Biochemist: Which surface of the target does the binder cover?

Structural biologist: The target is an AlpA family phage regulatory protein from Bradyrhizobium. Our antibody Fv covers a helix bearing tryptophan and arginine, the loops beside it and parts of neighbouring helices. Every structure and binding effect here is computed, not measured.

Biochemist: The target reads: MIEASEHVEDELAKSASTKSGPRRMLNEAQVLAIVPVSPVTLWRMEKTGRFPRGSVITPNRKVWFEDEVIAWQNEINGRARGRPNHPSGSKS

The starting Fv reads: VH: QVQLVQSGAEVKKPGASVKVSCKASGYTFTDFYINWVRQAPGQGLEWIGVIDALTGTTWLDQKFKDRVTITVDKSTSTAYMELSSLRSEDTAVYYCARGSEESGGMAYWGQGTLVTVSS VL: EIVLTQSPATLSLSPGERATLSCRASESLLVLGINEFNWFQQKPGQPPKLLIHAASSLASGVPSRFSGSGSGTDFTLTISSLEPEDFAVYFCQQDLKNPLTFGGGTKVEIK

The two are predicted to dock like this:
């Protein structure tokens, strides 16, 4: 289908357009203000691949790139509008 | 292999403070959160708060916010919970608990520390 | 705060019988296809022991007679055939939203 390939290119263009300048980083508290789950749920989402991985930038600091969190939010929003969720969630 | 070993029982008077320790072994301490949970005699379980062992960031149940401090010492792989302005209602067994990658935040538990508050 | 309501408060049964325990959450615990919901067993003088995570996944070392089911707000723990060591208190627990909360417990006792 021709429209499917055009739609994919539009989504890729949106994703690609976010990457040329300096990237804002968020700490744990800032991420949790955006993603309304418990800290232990966020940690488990990260460990199981259901949320972007953070980076340890000093021995006491972990950060996430804001653009990756936004991309994740957009992916979740796209699922809610365009595709049904699995009834029981992913197995792994 | 994962072990959480807590400090011994404490007897305190109302108005005092108590500091319970939780020494972790068998894993990389900074990779996991540590929860604190208490249980009054014959009662259910009550979550107090949690700490990220890497960053030291804490999240506390609002009812304890002004009286509880949760900390870690990375050099000894030990978490601490200090509860101040003790009341008789604070008599409970206090537990530390760590999650696993697959499960919720409380797959591994310390043995518990009985804190008795009596006048 | 998410309230977890367990029923019954006490379940009096004999060894070999099936136990069915219920937990109802005040709001859905389903996040991106996974329920942030656990079951624990506790015997006197011991810390709680994790039995079930993600509503239906058996924790390591837990016998297969234990099973969990349900999604969203209604969850069930089933013990297919009670063994003597299964007479204990069972708690449900949610990880979705701070403060983390437990149900009030169901005591499974010998009839």
């Amino acid at each position: 289908m021709i429209e499917a390939s055009e739609h994919v290119e539009d989504e890729l263009a949106k994703s690609a357009s976010t990457k040329s300048g300096p990237r804002r980083m968020l700490n744990e508290a800032q991420v949790l203000a955006i993603v309304p789950v418990s800290p232990v749920t966020l940690w488990r989402m990260e460990k199981t691949g259901r949320f972007p991985r953070g980076s340890v930038i000093t021995p006491n600091r972990k950060v996430w790139f804001e653009d990756e969190v936004i991309a994740w939010q957009n992916e979740i929003n796209g699922r809610a509008r365009g595709r049904p969720n699995h009834p029981s969630g992913s197995k792994s | 292999q994962v072990q959480l070993v807590q400090s011994g029982a404490e007897v305190k008077k109302p108005g005092a403070s108590v500091k319970v320790s939780c020494k972790a072994s068998g894993y990389t301490f900074t990779d996991f959160y540590i929860n604190w949970v208490r249980q009054a005699p014959g009662q259910g379980l009550e979550w107090i708060g949690v700490i990220d062992a890497l960053t030291g960031t804490t999240w506390l149940d609002q009812k304890f916010k002004d009286r509880v401090t949760i900390t870690v010492d990375k050099s000894t792989s030990t978490a601490y919970m200090e509860l101040s302005s003790l009341r008789s209602e604070d008599t409970a067994v206090y537990y530390c608990a760590r999650g696993s990658e697959e499960s919720g935040g409380m797959a591994y538990w310390g043995q518990g520390t009985l804190v008795t508050v009596s006048s | 705060e998410i309230v977890l309501t367990q029923s019954p408060a006490t379940l009096s049964l004999s060894p070999g019988e099936r136990a069915t325990l219920s937990c109802r959450a005040s709001e859905s615990l389903l996040v991106l296809g996974i329920n942030e919901f656990n079951w624990f067993q506790q015997k006197p003088g011991q810390p709680p022991k994790l039995l079930i995570h993600a509503a239906s996944s058996l924790a390591s070392g837990v016998p297969s007679r234990f099973s969990g089911s349900g999604s969203g707000t209604d969850f069930t723990l089933t013990i297919s055939s009670l063994e003597p060591e299964d007479f204990a208190v069972y708690f449900c627990q949610q990880d979705l939203k701070n403060p983390l909360t437990f149900g009030g417990g169901t005591k499974v006792e010998i009839k």

Numbering is sequential along each chain. H: and L: mark the binder's heavy and light chains, and unprefixed residues are the target's. What does H:F32Y + H:S103D + H:G105D do?

Structural biologist: H:F32 rests on W43, while in CDR-H3, H:S103 grazes R44 and H:G105 grazes V40 and R44. Predicted binding is reduced. The tyrosine keeps W43 and H:D105 meets V40, but neither aspartate pairs with R44. The start remains our working design.

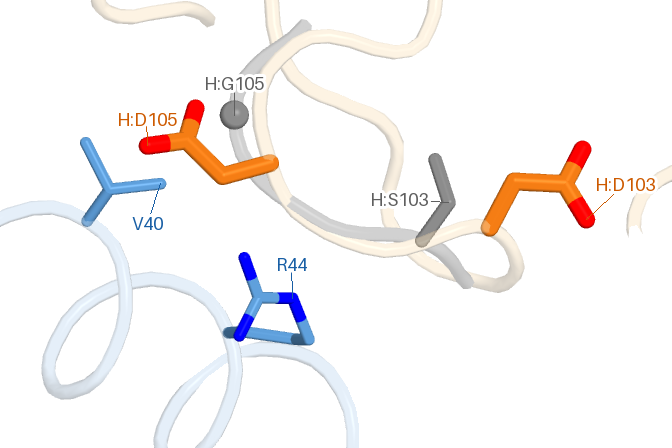
H:G105D and H:S103D near V40 and R44, with old side chains gray, new ones orange and target residues blue. Here and below, any dashes link polar atoms that lie close in one sampled model; some don't hold up in repeat predictions, and the text doesn't count them.

Biochemist: And H:G105D alone, at that lightly touching glycine?

Structural biologist: Predicted affinity decreases sharply, with no reliable pose. Charge beside the nonpolar V40 may be costly, though why the previous combination suffers less is unclear.

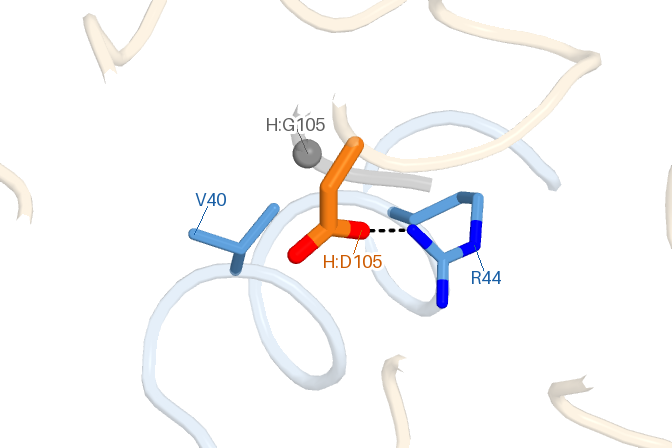
H:G105D near V40 and R44.

Biochemist: What about H:S100T + H:S103R + L:D95G?

Structural biologist: The serines skim W43 and R44, respectively. L:D95, in CDR-L3, salt-bridges R44, touches V40 and hydrogen-bonds through its backbone to S38 and T41. The variant scores far below the start, and its placement is uncertain. Removing an acid and adding a base near R44 could both hurt.

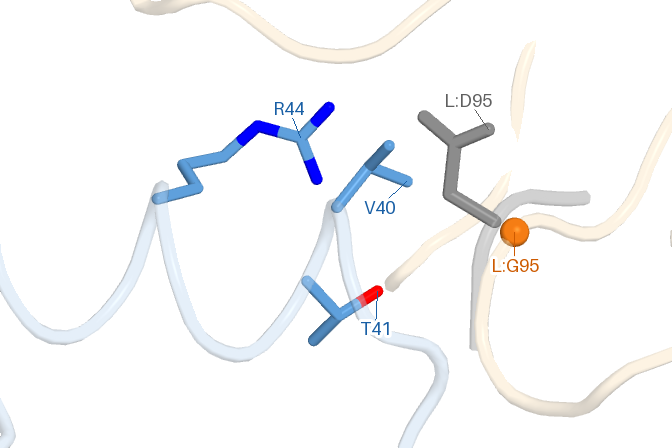
L:D95G with V40, T41 and R44.

Biochemist: How does H:D31M + H:G105Y + L:E36S fare?

Structural biologist: H:D31's backbone bonds to W43, H:G105 brushes V40 and R44, and L:E36 touches T41 and salt-bridges R44 and R50. This step is expected to reduce affinity. Methionine and tyrosine make little contact, and serine offers T41 and R44 hydrogen bonds, probably a poor exchange for paired charges.

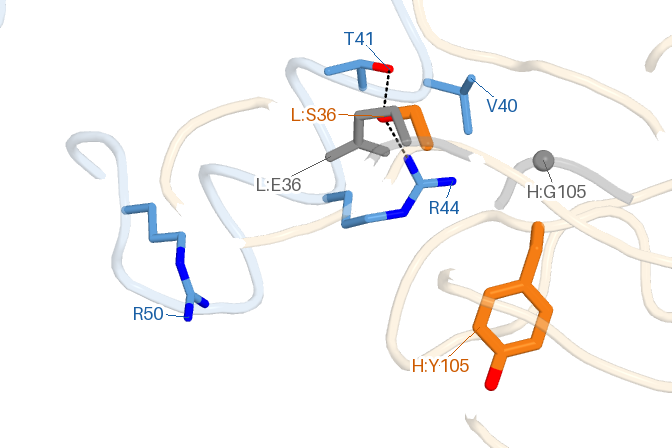
L:E36S and H:G105Y with V40, T41, R44 and R50.

Biochemist: What happens with H:G105A, beside V40 and R44?

Structural biologist: Predicted binding is improved, so this becomes the working design. Alanine only grazes R44, but L:V31 now meets M45 and L:L32 meets R50, while H:D31 and H:F32 release W43. A methyl group may steady the loop without adding charge or much bulk.

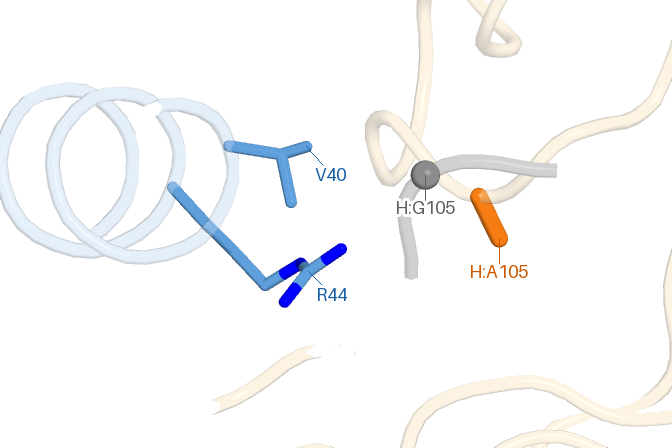
H:G105A near V40 and R44.

Biochemist: And H:T55D + H:S103G + L:D95N?

Structural biologist: H:T55 lies against N60, H:S103's backbone bonds to R44, and L:D95 pairs with R44. By the model, this variant is much less likely to bind, and no convincing pose emerges. Asparagine keeps aspartate's shape without its charge, one possible cause.

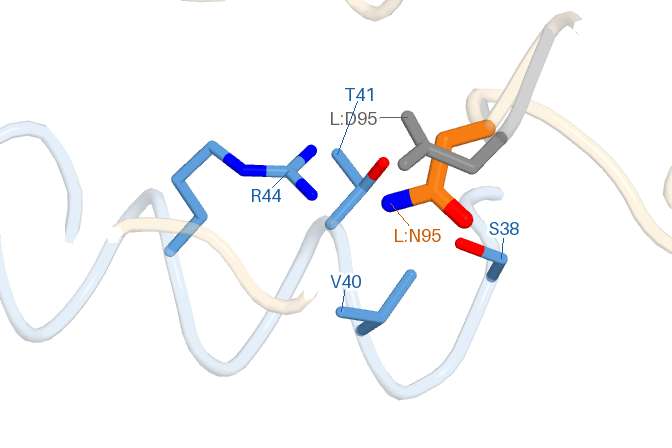
L:D95N laid onto the earlier pose, with S38, V40, T41 and R44.

Biochemist: What of H:L54R + L:E36L + L:D95R?

Structural biologist: H:L54 covers V56, and both acids pair with R44. Predicted affinity drops steeply, leaving the pose unresolved. Plausibly, the target's arginines lose their partners and face a repelling charge.

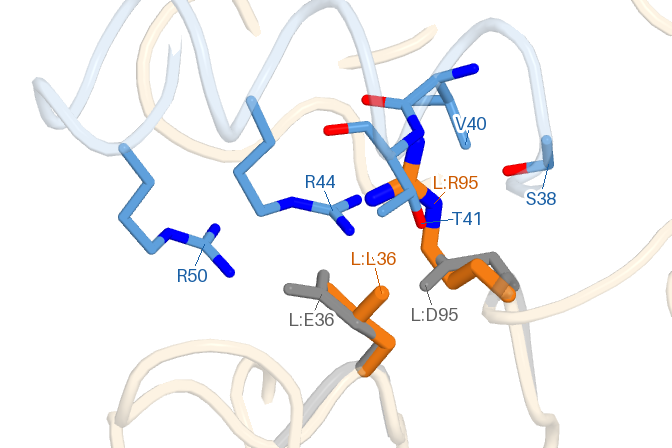
L:D95R and L:E36L laid onto the earlier pose, with S38, V40, T41, R44 and R50.

Biochemist: How about H:E101N + L:V31W + L:I34D?

Structural biologist: H:E101 makes a backbone bond to K47. In CDR-L1, L:V31 touches M45 and bonds through its backbone to R50, and L:I34 leans on T48 and R50. Predicted binding is greatly reduced. The K47 bond goes, yet tryptophan adds V37 and aspartate salt-bridges R50, so the contacts hardly explain the size of the loss.

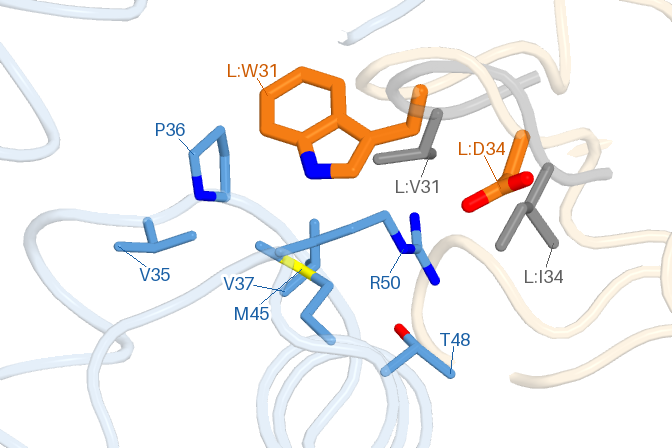
L:V31W and L:I34D with V37, M45, T48 and R50.

Biochemist: And H:T55I + L:D95T + L:L96I?

Structural biologist: H:T55 touches N60, L:D95 holds R44, and L:L96 touches V37 and bonds backbone to backbone with S38. This scores far below the working design, without a dependable pose. Besides losing a charge, CDR-L3 may be distorted by adjacent beta-branched residues.

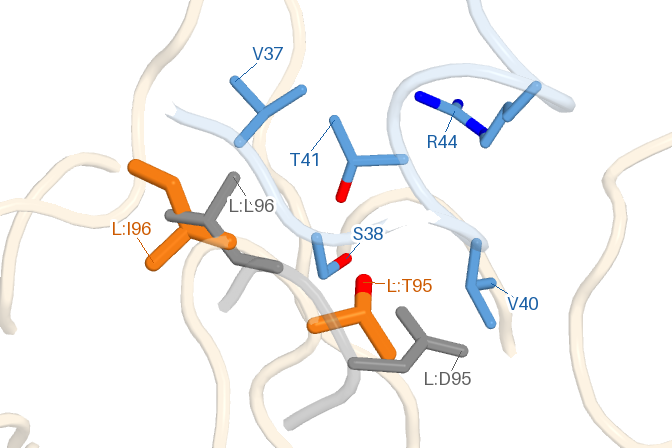
L:D95T and L:L96I with V37, S38, V40, T41 and R44.

Biochemist: What does H:S103N + L:V31F + L:I34V give?

Structural biologist: H:S103 bonds to R44, L:V31 contacts M45 and R50, and L:I34 contacts T48 and R50. Predicted affinity increases, and all three replacements carry forward. Asparagine keeps the backbone bond, valine stays on R50, and phenylalanine spans V37 and M45. A ring may suit that nonpolar patch, but tryptophan reaches it too in a poorer combination, so credit stays shared.

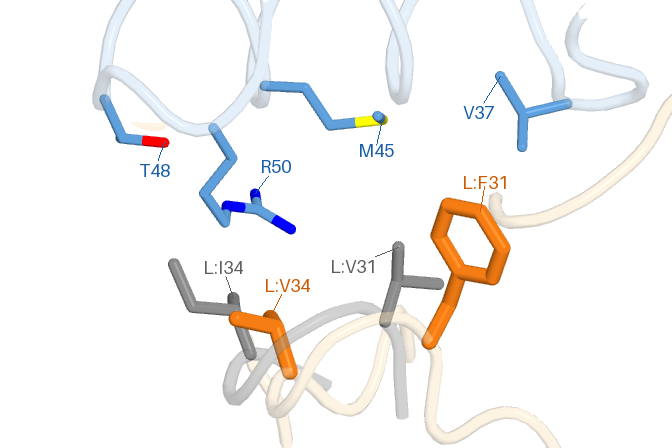
L:V31F and L:I34V with V37, M45, T48 and R50.

Biochemist: And H:Y33S, in CDR-H1?

Structural biologist: The tyrosine hydrogen-bonds to E28 and lies against E28, P39 and W43. Serine is expected to reduce affinity. It makes no lasting contact, presumably being too short to bridge those residues.

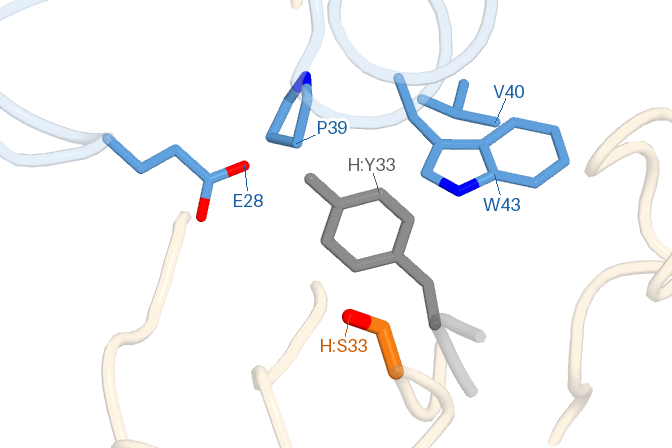
H:Y33S with E28, P39, V40 and W43.

Biochemist: What about H:L54T + H:T55N + L:L96N?

Structural biologist: H:L54 covers V56, H:T55 skims E28 and the N60 region, and L:L96 bonds to S38. Predicted binding is much reduced. That backbone bond survives, but H:T54 meets N60 instead of V56, and H:Y33 leaves W43. Lost nonpolar contact may contribute.

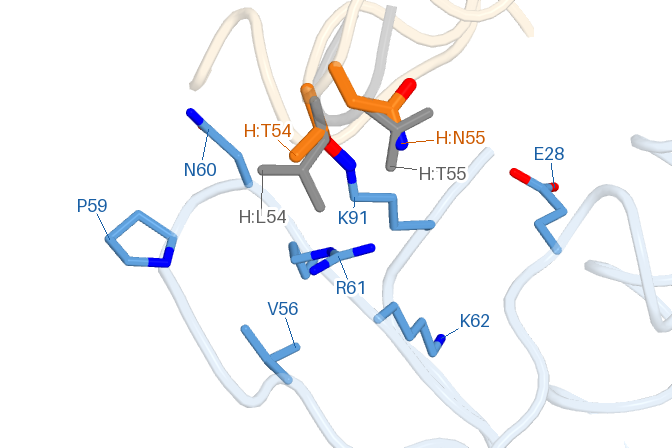
H:L54T and H:T55N with E28, V56, P59 and N60.

Biochemist: How does H:D52N + H:T57L + H:S100D do?

Structural biologist: In CDR-H2, H:D52 sits against the like-charged E28, and H:T57 has no persistent partner. H:S100 brushes W43. The step is expected to enhance affinity and becomes the working design. H:N52 hydrogen-bonds to E28, H:Y33 gains a bond to P39's backbone, and the other new residues touch only lightly. Relieved repulsion is a plausible reason, though no variant isolates it.

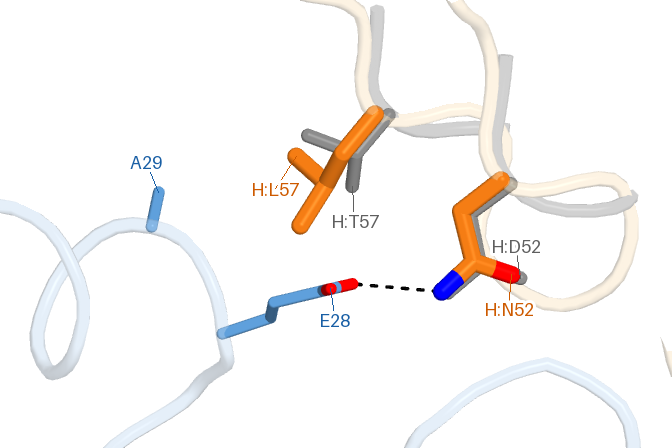
H:D52N and H:T57L with E28 and A29.

Biochemist: And H:E102Y + H:G104R + L:E36M?

Structural biologist: H:E102 grazes W43 and K47, H:G104 grazes V40, W43 and R44, and L:E36 pairs with R44 and R50. The model finds binding far less likely and gives no trustworthy pose. Removing acids and adding arginine probably clashes with this basic surface.

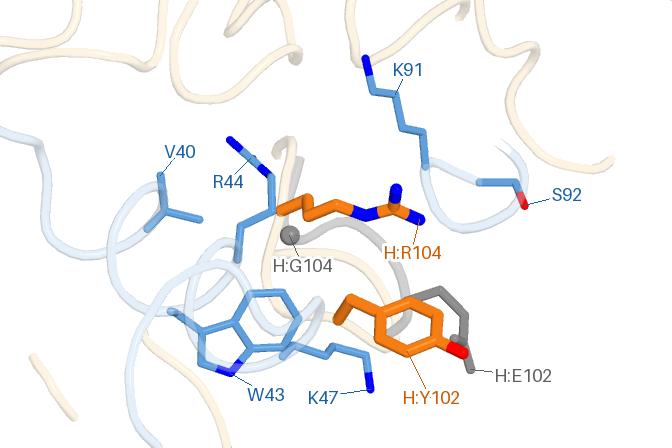
H:G104R and H:E102Y laid onto the earlier pose, with V40, W43, R44 and K47.

Biochemist: What comes of H:D100R + L:L96A + L:N98Y?

Structural biologist: H:D100 skims W43, while L:L96 and L:N98 both engage S38. Predicted affinity decreases heavily, with no settled pose. Added positive charge or a reshaped CDR-L3 could be responsible.

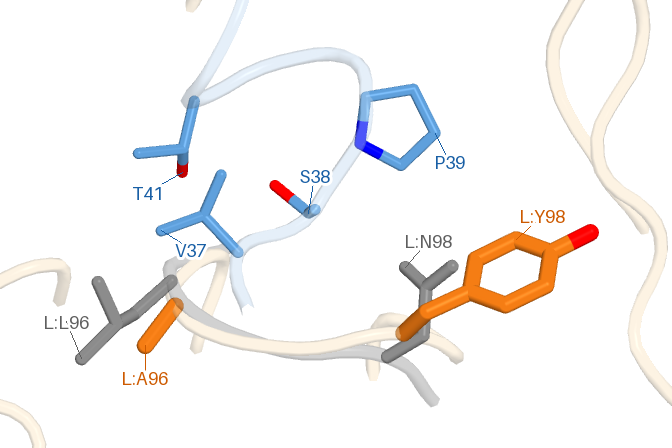
L:L96A and L:N98Y with V37, S38, P39 and T41.

Biochemist: And H:Y33D + H:L54A + L:L32Y?

Structural biologist: H:Y33 bridges E28, P39 and W43, H:L54 covers V56, and L:L32 nestles against R50, W72 and I76. It scores below the working design. L:Y32 trades W72 for a hydrogen bond to R79, alanine loses V56, and H:D33 puts like charge beside E28. As with serine, losing the H:Y33 ring probably matters.

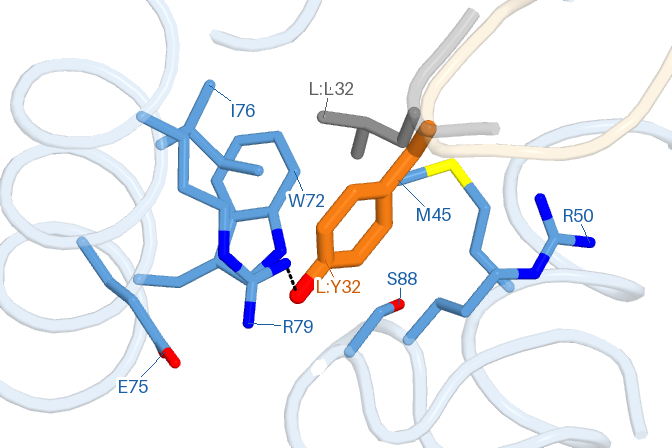
L:L32Y with R50, W72, I76 and R79.

Biochemist: How about H:L54R + H:N103D + L:L100Y?

Structural biologist: H:L54 sits on V56, H:N103's backbone bonds to R44, and L:L100 hardly reaches S38. Predicted binding is essentially unchanged, so none is kept. Arginine retains V56 and bonds to P59's backbone, aspartate keeps the R44 bond, and tyrosine engages S38 and V40. These extra contacts bring no evident gain.

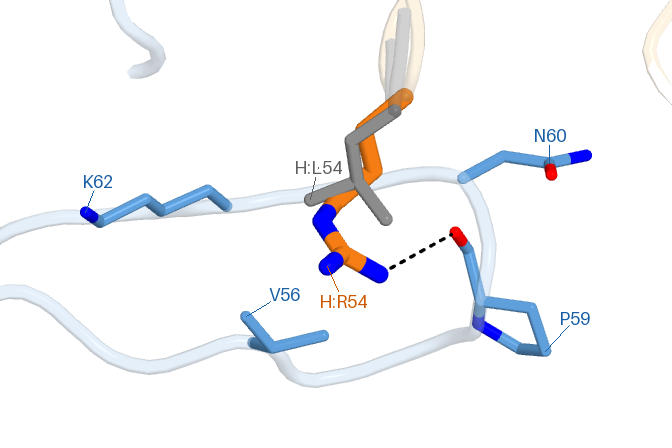
H:L54R with V56, P59, N60 and K62.

Biochemist: And H:T55S + L:L96N + L:N98R?

Structural biologist: H:T55 brushes E28 and the N60 region, and both light-chain residues contact S38. Predicted binding is reduced. The S38 backbone bond persists and arginine reaches V37's backbone and P39, but H:L54 leaves V56 and L:L32 leaves W72, perhaps outweighing that.

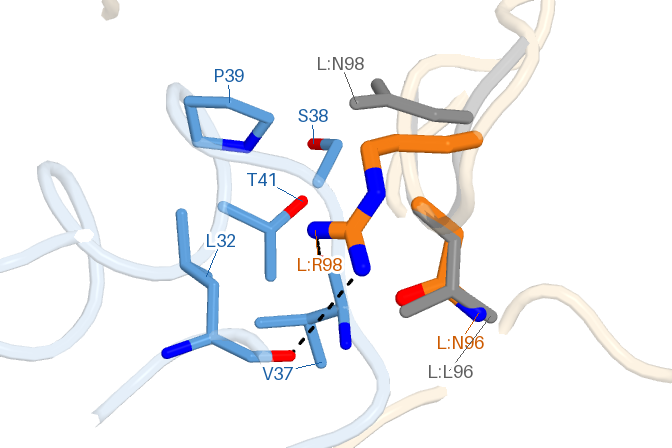
L:N98R and L:L96N with V37, S38 and P39.

Biochemist: Which design comes out best overall?

Structural biologist: The one carrying H:D52N + H:T57L + H:S100D + H:S103N + H:G105A + L:V31F + L:I34V. It scores far above the start, with a confidently predicted interface.

Its sequence is: VH: QVQLVQSGAEVKKPGASVKVSCKASGYTFTDFYINWVRQAPGQGLEWIGVINALTGLTWLDQKFKDRVTITVDKSTSTAYMELSSLRSEDTAVYYCARGDEENGAMAYWGQGTLVTVSS VL: EIVLTQSPATLSLSPGERATLSCRASESLLFLGVNEFNWFQQKPGQPPKLLIHAASSLASGVPSRFSGSGSGTDFTLTISSLEPEDFAVYFCQQDLKNPLTFGGGTKVEIK

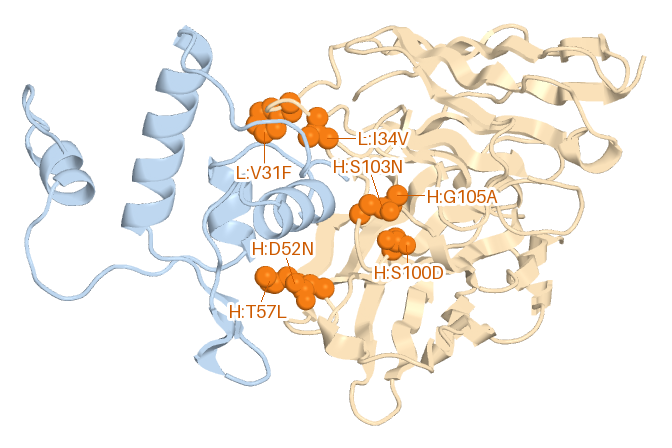
The final complex, with the target pale blue, the binder pale orange and side chains differing from the start as orange spheres.

Biochemist: So what does this target want from a binder?

Structural biologist: The predictions favor acids at L:36 and L:95 facing R44, with L:36 also reaching R50. They favor tyrosine at H:33 across E28, P39 and W43, a neutral hydrogen-bonding partner for E28 at H:52, and alanine at H:105. Nonpolar patches appear to suit phenylalanine at L:31 over V37 and M45, leucine at L:32 against W72 and I76, and a side chain long enough to cover V56 at H:54. Leucine is best retained at L:96, whose backbone bonds to S38.

They disfavor shrinking H:Y33, aspartate at H:105, acids beside E28, and lost acids or added bases near R44. Only the lessons at H:33 and H:105 rest on single replacements; the rest are inferred from combinations.